Mutating an antibody Fv against a Xanthomonas citri kinase domain protein

The target is a protein kinase domain-containing protein from Xanthomonas citri, and the sequence used may be just one domain of it. Its site combines a helical stretch, the adjoining loop and several strands, with polar side chains bordering a hydrophobic patch. No experimental measurements are involved: all structures and binding effects are computed.

Target sequence: MMSAQLNLDLVAEQLCQQCGFEFKGLLGKGAFKSAYLSVHKSYPFALKIAAIAGDANRLVREADALKECSHASVAKLLQAFSYAHGTHHLWVVYEEYLGGGTLEARLKLGALPPAVVRALGVRLAEVLEHLESKRLVHRDIKPANIMFRDDRDPHPEVSPHFFLRDQALGG

Starting antibody Fv: VH: EVQLVESGGGLVQPGGSLRLSCAASGYNSNSLTTNWVRQAPGKGLEWVGWINAILGASTYAADFKRRFTFSLDTSKSTAYLQMNSLRAEDTAVYYCAKLIIEGGSFIINNEVWGQGTLVTVSS VL: DIQLTQSPSSLSASVGDRVTITCSASQDIKSYLNWYQQKPGKAPKVLIYFAENLASGVPSRFSGSGSGTDFTLTISSLQPEDFATYYCQQKYDSPYTFGQGTKVEIK

Residues are numbered sequentially along each chain. At the start, heavy-chain CDR-H2 covers target C19, G20, F21 and their neighbours, CDR-H3 lies along the strand bearing target F81 and S82, and the light chain meets the helix at target L10, E13, Q14 and Q17. Each candidate is made from the best design so far, called the template, and compared with it.

The first candidate carries heavy-chain A57S and S105R, and its predicted binding is stronger. In CDR-H2, alanine only grazes target H40, whereas serine packs against it and adds a hydrogen bond, as a small hydroxyl-bearing side chain can. In CDR-H3, arginine gives up the serine's hydrogen bond to target S82 and merely brushes S82 and A84. Heavy-chain L32 also gains contact with target C19. The bond to H40 is a plausible source of the gain, but neither mutation is tested alone. Both enter the template.

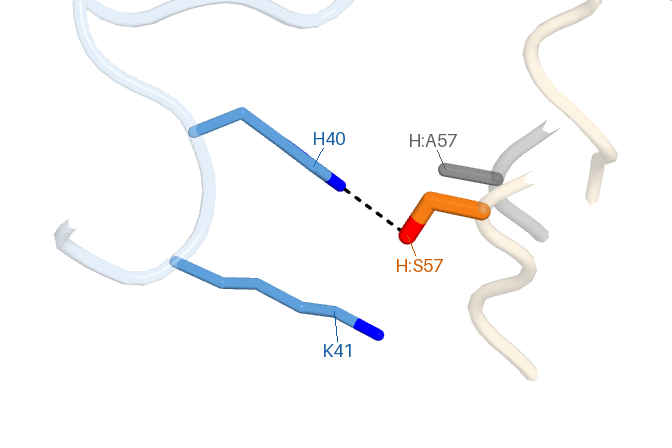
Heavy-chain A57S beside target H40 and K41, with the old side chain in gray, the new one in orange and target residues in blue. Each close-up shows one of several predicted models, with close polar atoms joined by dashes; the text goes by what most predictions agree on, which may be fewer bonds.

Heavy-chain L32R and N52D, combined with light-chain Y32E, are strongly disfavored by the calculation. In the template, heavy-chain L32 packs on target C19 and F81, and N52 hydrogen-bonds to the C19 backbone while touching F21. Light-chain Y32 hydrogen-bonds to target E13 and rests against E13 and Q17. The candidate has no reliable pose, so its contacts are unknown. It may suffer from putting charges beside hydrophobic residues and an acid beside E13.

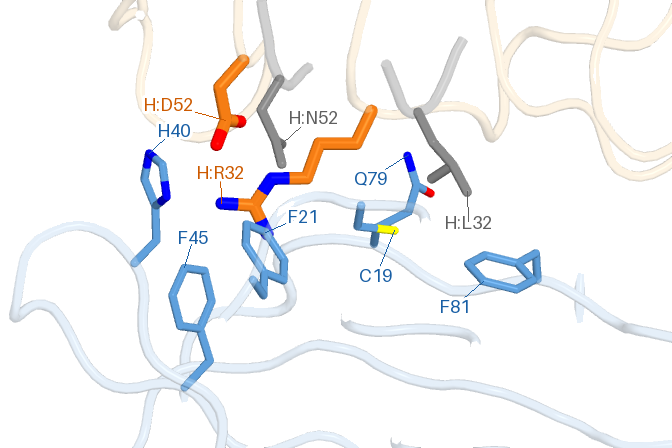
Heavy-chain L32R and N52D overlaid on the template's pose, near target C19, F21 and F81.

With light-chain Y32D and Y49L, the modelled interaction gets much weaker, and no dependable pose emerges. Y49 is a framework residue without steady target contact, so suspicion falls on position 32, where aspartate removes the ring and could repel target E13. An indirect effect of Y49L remains possible.

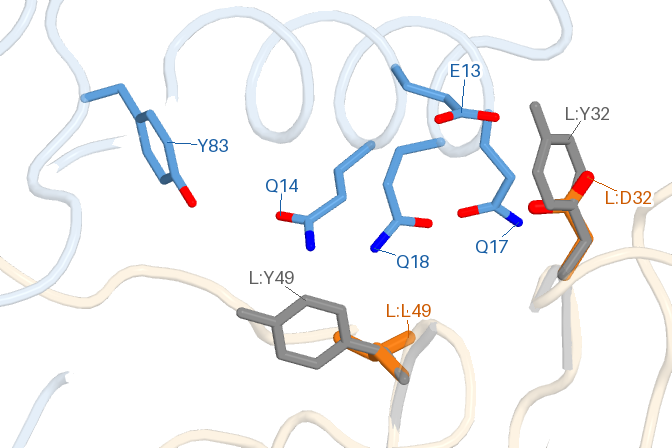
Light-chain Y32D and Y49L overlaid on the template's pose, near target E13, Q14, Q17 and Q18.

The next candidate joins heavy-chain N52F and G104V to light-chain Y49L. Predicted binding is far weaker, and the antibody's placement is uncertain. Phenylalanine cannot reproduce the hydrogen bond from heavy-chain N52 to the target C19 backbone. Heavy-chain G104 bonds to target S82 through its own backbone, and a branched valine may hinder that close approach. These effects cannot be separated from each other or from the framework mutation.

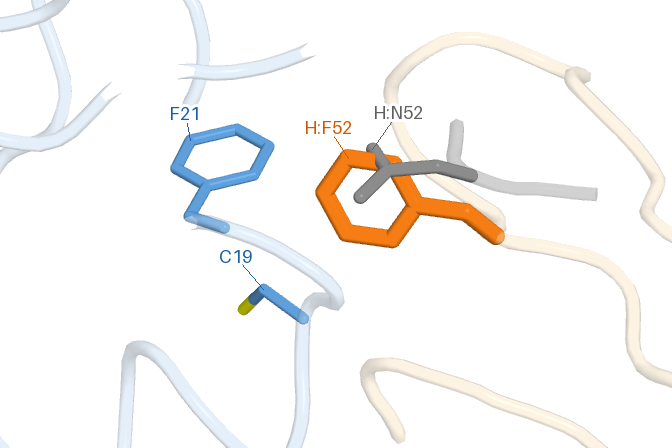
Heavy-chain N52F beside target C19 and F21.

Pairing heavy-chain L99K with light-chain Y96I makes the modelled interaction much weaker. L99, in CDR-H3, packs against target Q18, while Y96, in CDR-L3, only skims target G20. Lysine may be poorly accommodated where leucine supplies nonpolar packing, although the candidate gives no trustworthy pose to confirm this.

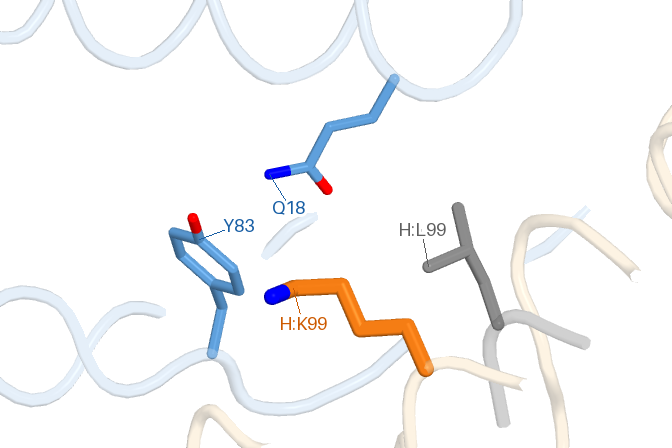
Heavy-chain L99K beside target Q18 and Y83.

The calculation heavily disfavors heavy-chain R105L and I108K together with light-chain Y32R. The pose is unresolved. Heavy-chain R105 has little contact to lose, but I108 packs on target Q18 and Y83, where a charge may be unwelcome. Light-chain R32 could in principle pair with target E13, yet that does not rescue this combination. Tyrosine's shape may matter there as well as charge.

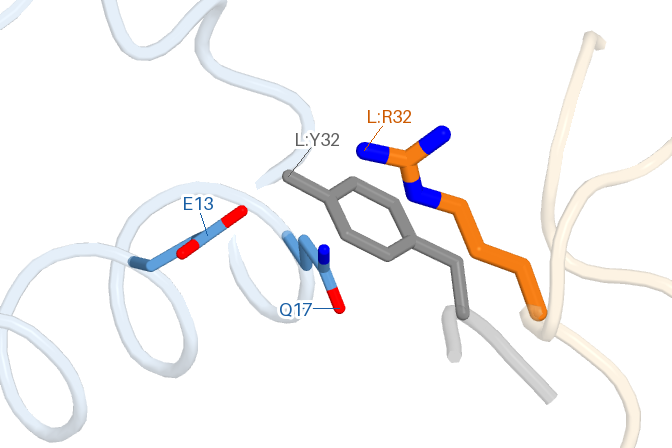
Light-chain Y32R beside target E13 and Q17.

For heavy-chain L32I and I101R with light-chain F50L, predicted binding is again far weaker. In the template, heavy-chain L32 and I101 both lean on target F81, with I101 also reaching Q79, and light-chain F50 lies against target Q14 and Q17. Arginine beside F81 is the most drastic change, but altered branching at heavy-chain 32 and the lost light-chain ring could contribute. No reliable pose distinguishes these possibilities.

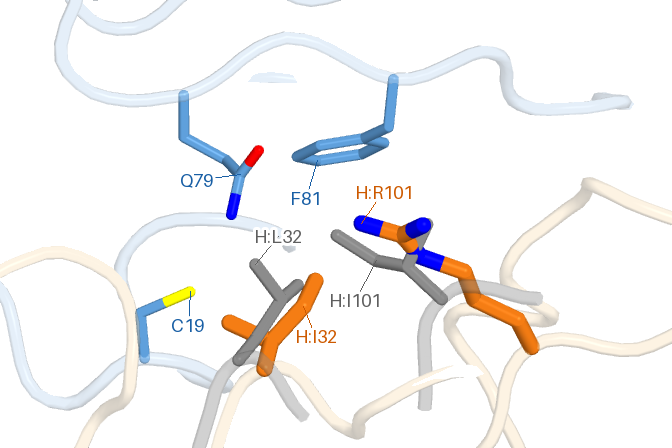
Heavy-chain I101R and L32I beside target C19, Q79 and F81.

Heavy-chain I101L and F106N plus light-chain K91N leave the modelled interaction much weaker, without a settled pose. Heavy-chain F106 packs on target L15 and F81 and shares a backbone hydrogen bond with S82. Asparagine could keep that bond but offers little hydrophobic surface. I101L reshapes another contact with F81, while light-chain K91 has only a marginal contact with target Q17 to lose.

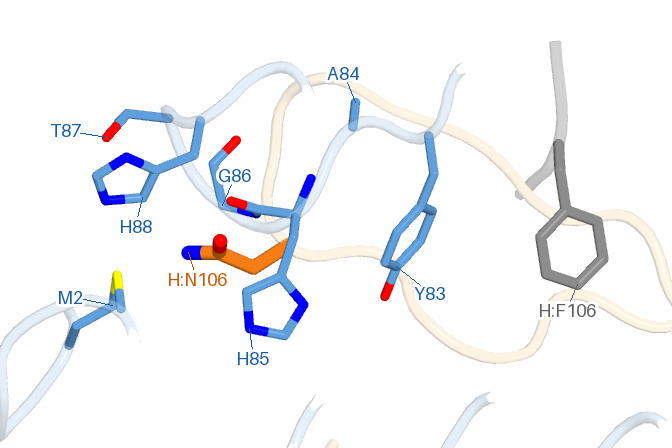
Heavy-chain F106N overlaid on the template's pose, with target Y83, A84 and H85 among the residues drawn.

Heavy-chain I54T, on its own, is strongly disfavored by the calculation. This CDR-H2 isoleucine nestles among target C19, F21, L78, Q79 and Y94. Threonine is similarly branched but smaller and polar, and with it the antibody cannot be placed reliably. The single mutation ties the loss to this position, probably because a largely hydrophobic pocket is left underfilled and facing a hydroxyl.

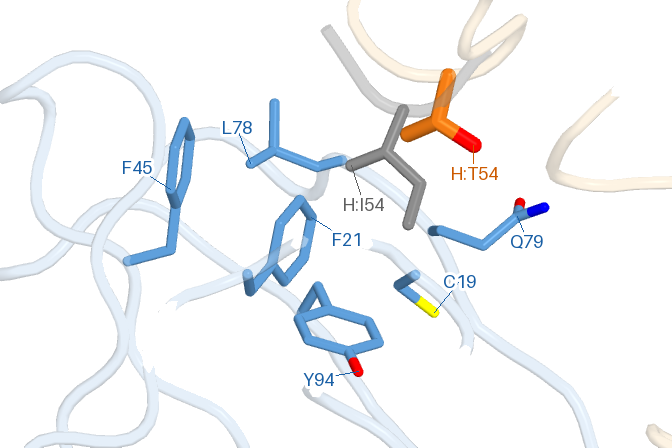
Heavy-chain I54T among target C19, F21, F45, L78, Q79 and Y94.

Predicted binding is weaker with heavy-chain T33F, L55V and I108H. In the template, T33 sits at the edge of target Q18 and C19, L55 packs on target H40, Y43 and F45, and I108 meets target Q18 and Y83. Phenylalanine might crowd its position, valine might fall short of the aromatic rings, and histidine adds polarity. With the pose uncertain, these remain guesses.

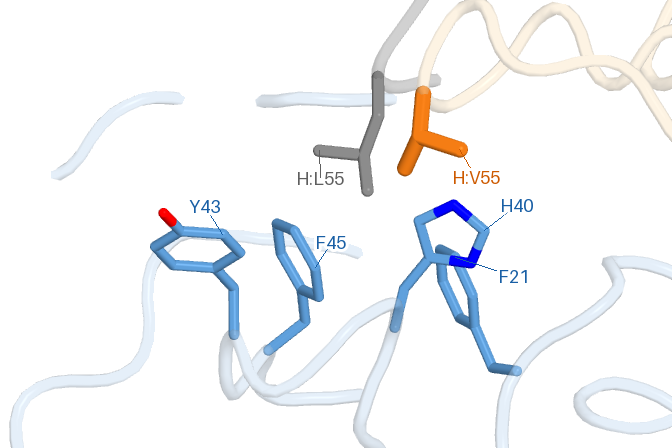
Heavy-chain L55V beside target F21, H40, Y43 and F45.

When heavy-chain N52D is combined with R105S, the modelled interaction gets weaker and has no clear pose. R105S restores the starting serine, which originally hydrogen-bonds to target S82. Aspartate resembles asparagine in shape but lacks its hydrogen-bond donor and places a charge near target C19 and F21. That could explain the loss, though the reversion may share in it.

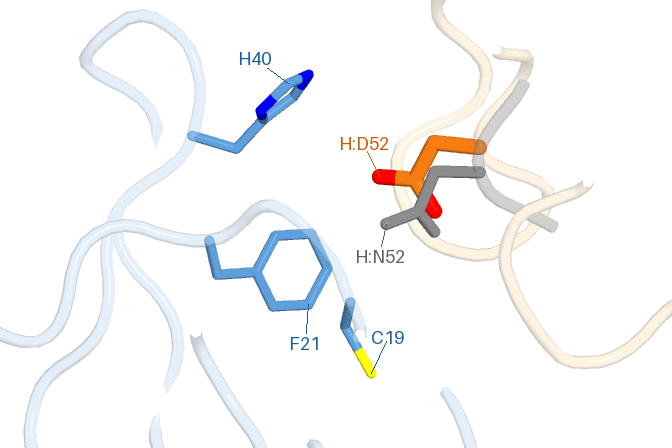
Heavy-chain N52D overlaid on the template's pose, near target C19, F21 and H40.

The single mutation heavy-chain F106L is favored by the calculation. Leucine keeps the packing on target F81 and the backbone hydrogen bond with S82, but loses the contact with L15. These contacts do not explain the improvement. Perhaps leucine fits more comfortably along the strand while retaining the hydrophobic character that asparagine lacks. The mutation joins the template.

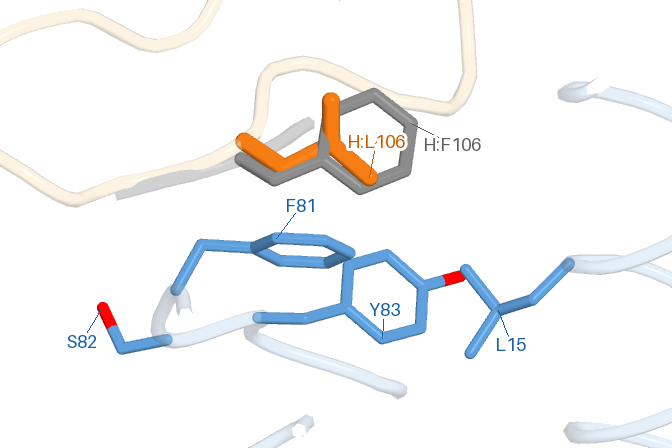
Heavy-chain F106L beside target L15, F81, S82 and Y83.

Light-chain Y96Q leaves predicted binding essentially unchanged. Tyrosine's faint touch on target G20 disappears, and glutamine makes no steady contact. Elsewhere, heavy-chain W50 gains packing on target Q18 and light-chain K30 forms a salt bridge with target E13, while light-chain F50 and K91 lose packing on E13 and Q17, respectively. These shifts bring no net benefit, and the template stays.

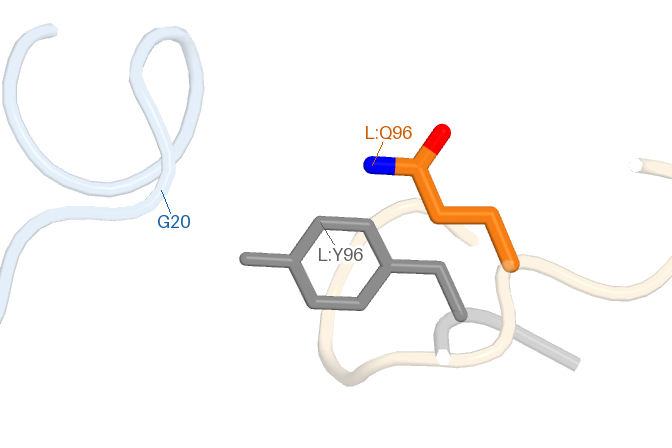
Light-chain Y96Q near target G20.

With heavy-chain L55F and G56N and light-chain S31Y, the modelled interaction gets stronger. Heavy-chain F55 keeps leucine's contacts with target F21, H40 and F45, though not Y43, and brings a ring to this aromatic cluster. Heavy-chain position 56 has no steady contact before or after. Light-chain Y31 reaches target L10 and Q14, which serine does not.

The surroundings adjust too. Heavy-chain W50 and light-chain F50 gain packing on target Q18, and the light-chain K91 backbone hydrogen-bonds to target Q17. Heavy-chain T33 loses its packing on target C19, and light-chain Y32 and F50 lose theirs on E13. Either new ring could help, but no mutation can take the credit alone. All three are carried forward.

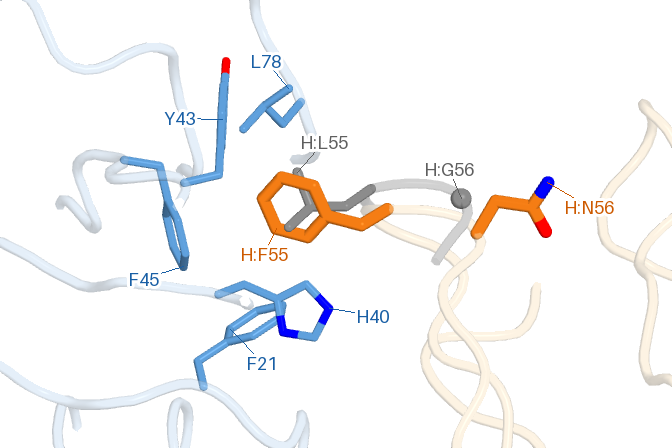
Heavy-chain L55F and G56N near target F21, H40, Y43, F45 and L78.

Light-chain Y96G is neither favored nor disfavored by the calculation. Neither residue contacts the target steadily, and heavy-chain T33 regains packing on target C19. Since glutamine and glycine are both tolerated, this side chain appears to contribute little, which suggests that L99K drives the loss in the earlier pairing with Y96I. The template keeps its tyrosine.

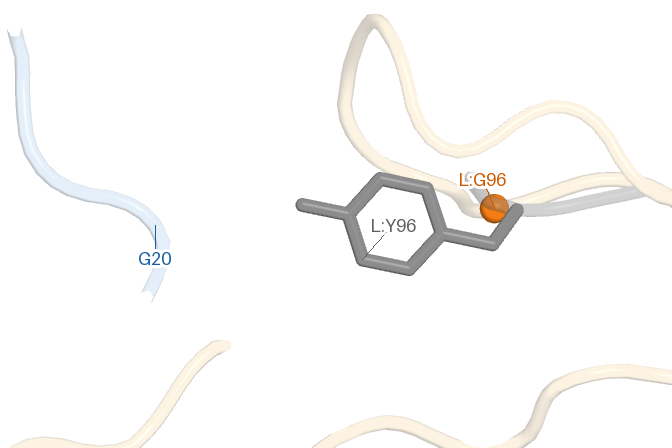
Light-chain Y96G near target G20.

Heavy-chain F55Y with light-chain E52D gives much weaker predicted binding. Heavy-chain Y55 still packs on target H40 and F45 but loses F21, while light-chain position 52, in CDR-L2, has no steady contact as either acid. The added hydroxyl may displace the ring from a hydrophobic niche, although an indirect effect of E52D is not excluded.

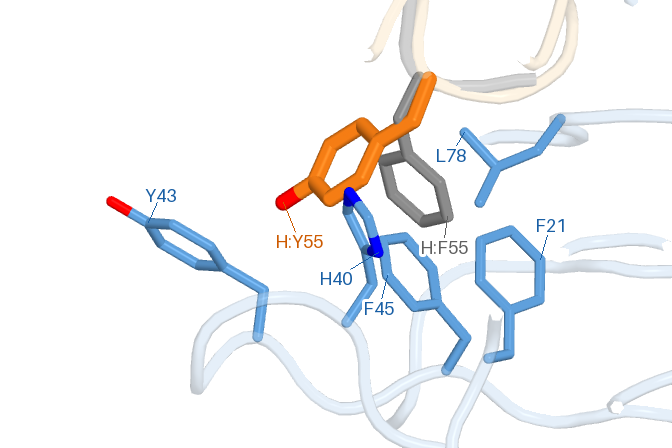
Heavy-chain F55Y beside target F21, H40, Y43, F45 and L78.

The best design overall carries heavy-chain L55F, G56N, A57S, S105R and F106L, with light-chain S31Y. Its predicted binding is far stronger than that of the starting antibody, and its interface is modelled with moderate confidence.

Final antibody Fv: VH: EVQLVESGGGLVQPGGSLRLSCAASGYNSNSLTTNWVRQAPGKGLEWVGWINAIFNSSTYAADFKRRFTFSLDTSKSTAYLQMNSLRAEDTAVYYCAKLIIEGGRLIINNEVWGQGTLVTVSS VL: DIQLTQSPSSLSASVGDRVTITCSASQDIKYYLNWYQQKPGKAPKVLIYFAENLASGVPSRFSGSGSGTDFTLTISSLQPEDFATYYCQQKYDSPYTFGQGTKVEIK

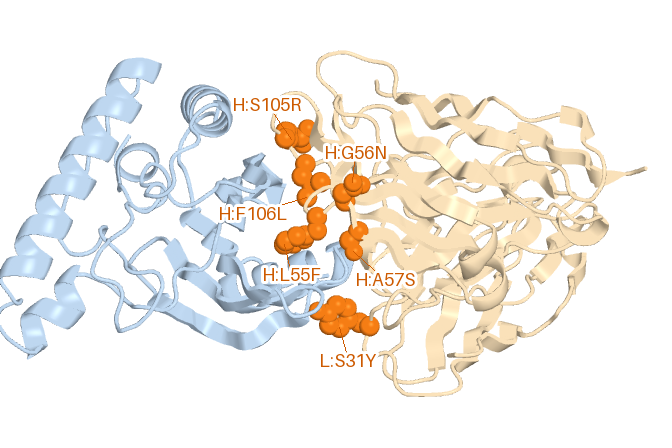
The final complex, with the target in pale blue, the antibody in pale orange and side chains that differ from the start as orange spheres.

Against this target, the predictions favor nonpolar side chains over the patch formed by C19, F21, F45 and F81. The clearest evidence supports isoleucine over threonine at heavy-chain 54 and leucine over phenylalanine at heavy-chain 106. The best design also uses heavy-chain W50 and F55 around the target loop, L32 and I101 on target F81, and L99 against target Q18. Small residues serve the polar contacts: heavy-chain S57 hydrogen-bonds to target H40 and K41, and G104 joins L106 in backbone bonding to target S82. Neutral N52 remains beside target F21.

Along the target helix, the favored design lays the rings of light-chain Y31, Y32 and F50 across L10, Q14, Q17 and Q18, while light-chain position 96 tolerates variation. The calculations argue against charges at the packing positions, replacing light-chain Y32 with a charged residue, and hydroxyls at heavy-chain 54 or 55. Apart from position 54, these warnings come from combined mutations and are correspondingly less certain.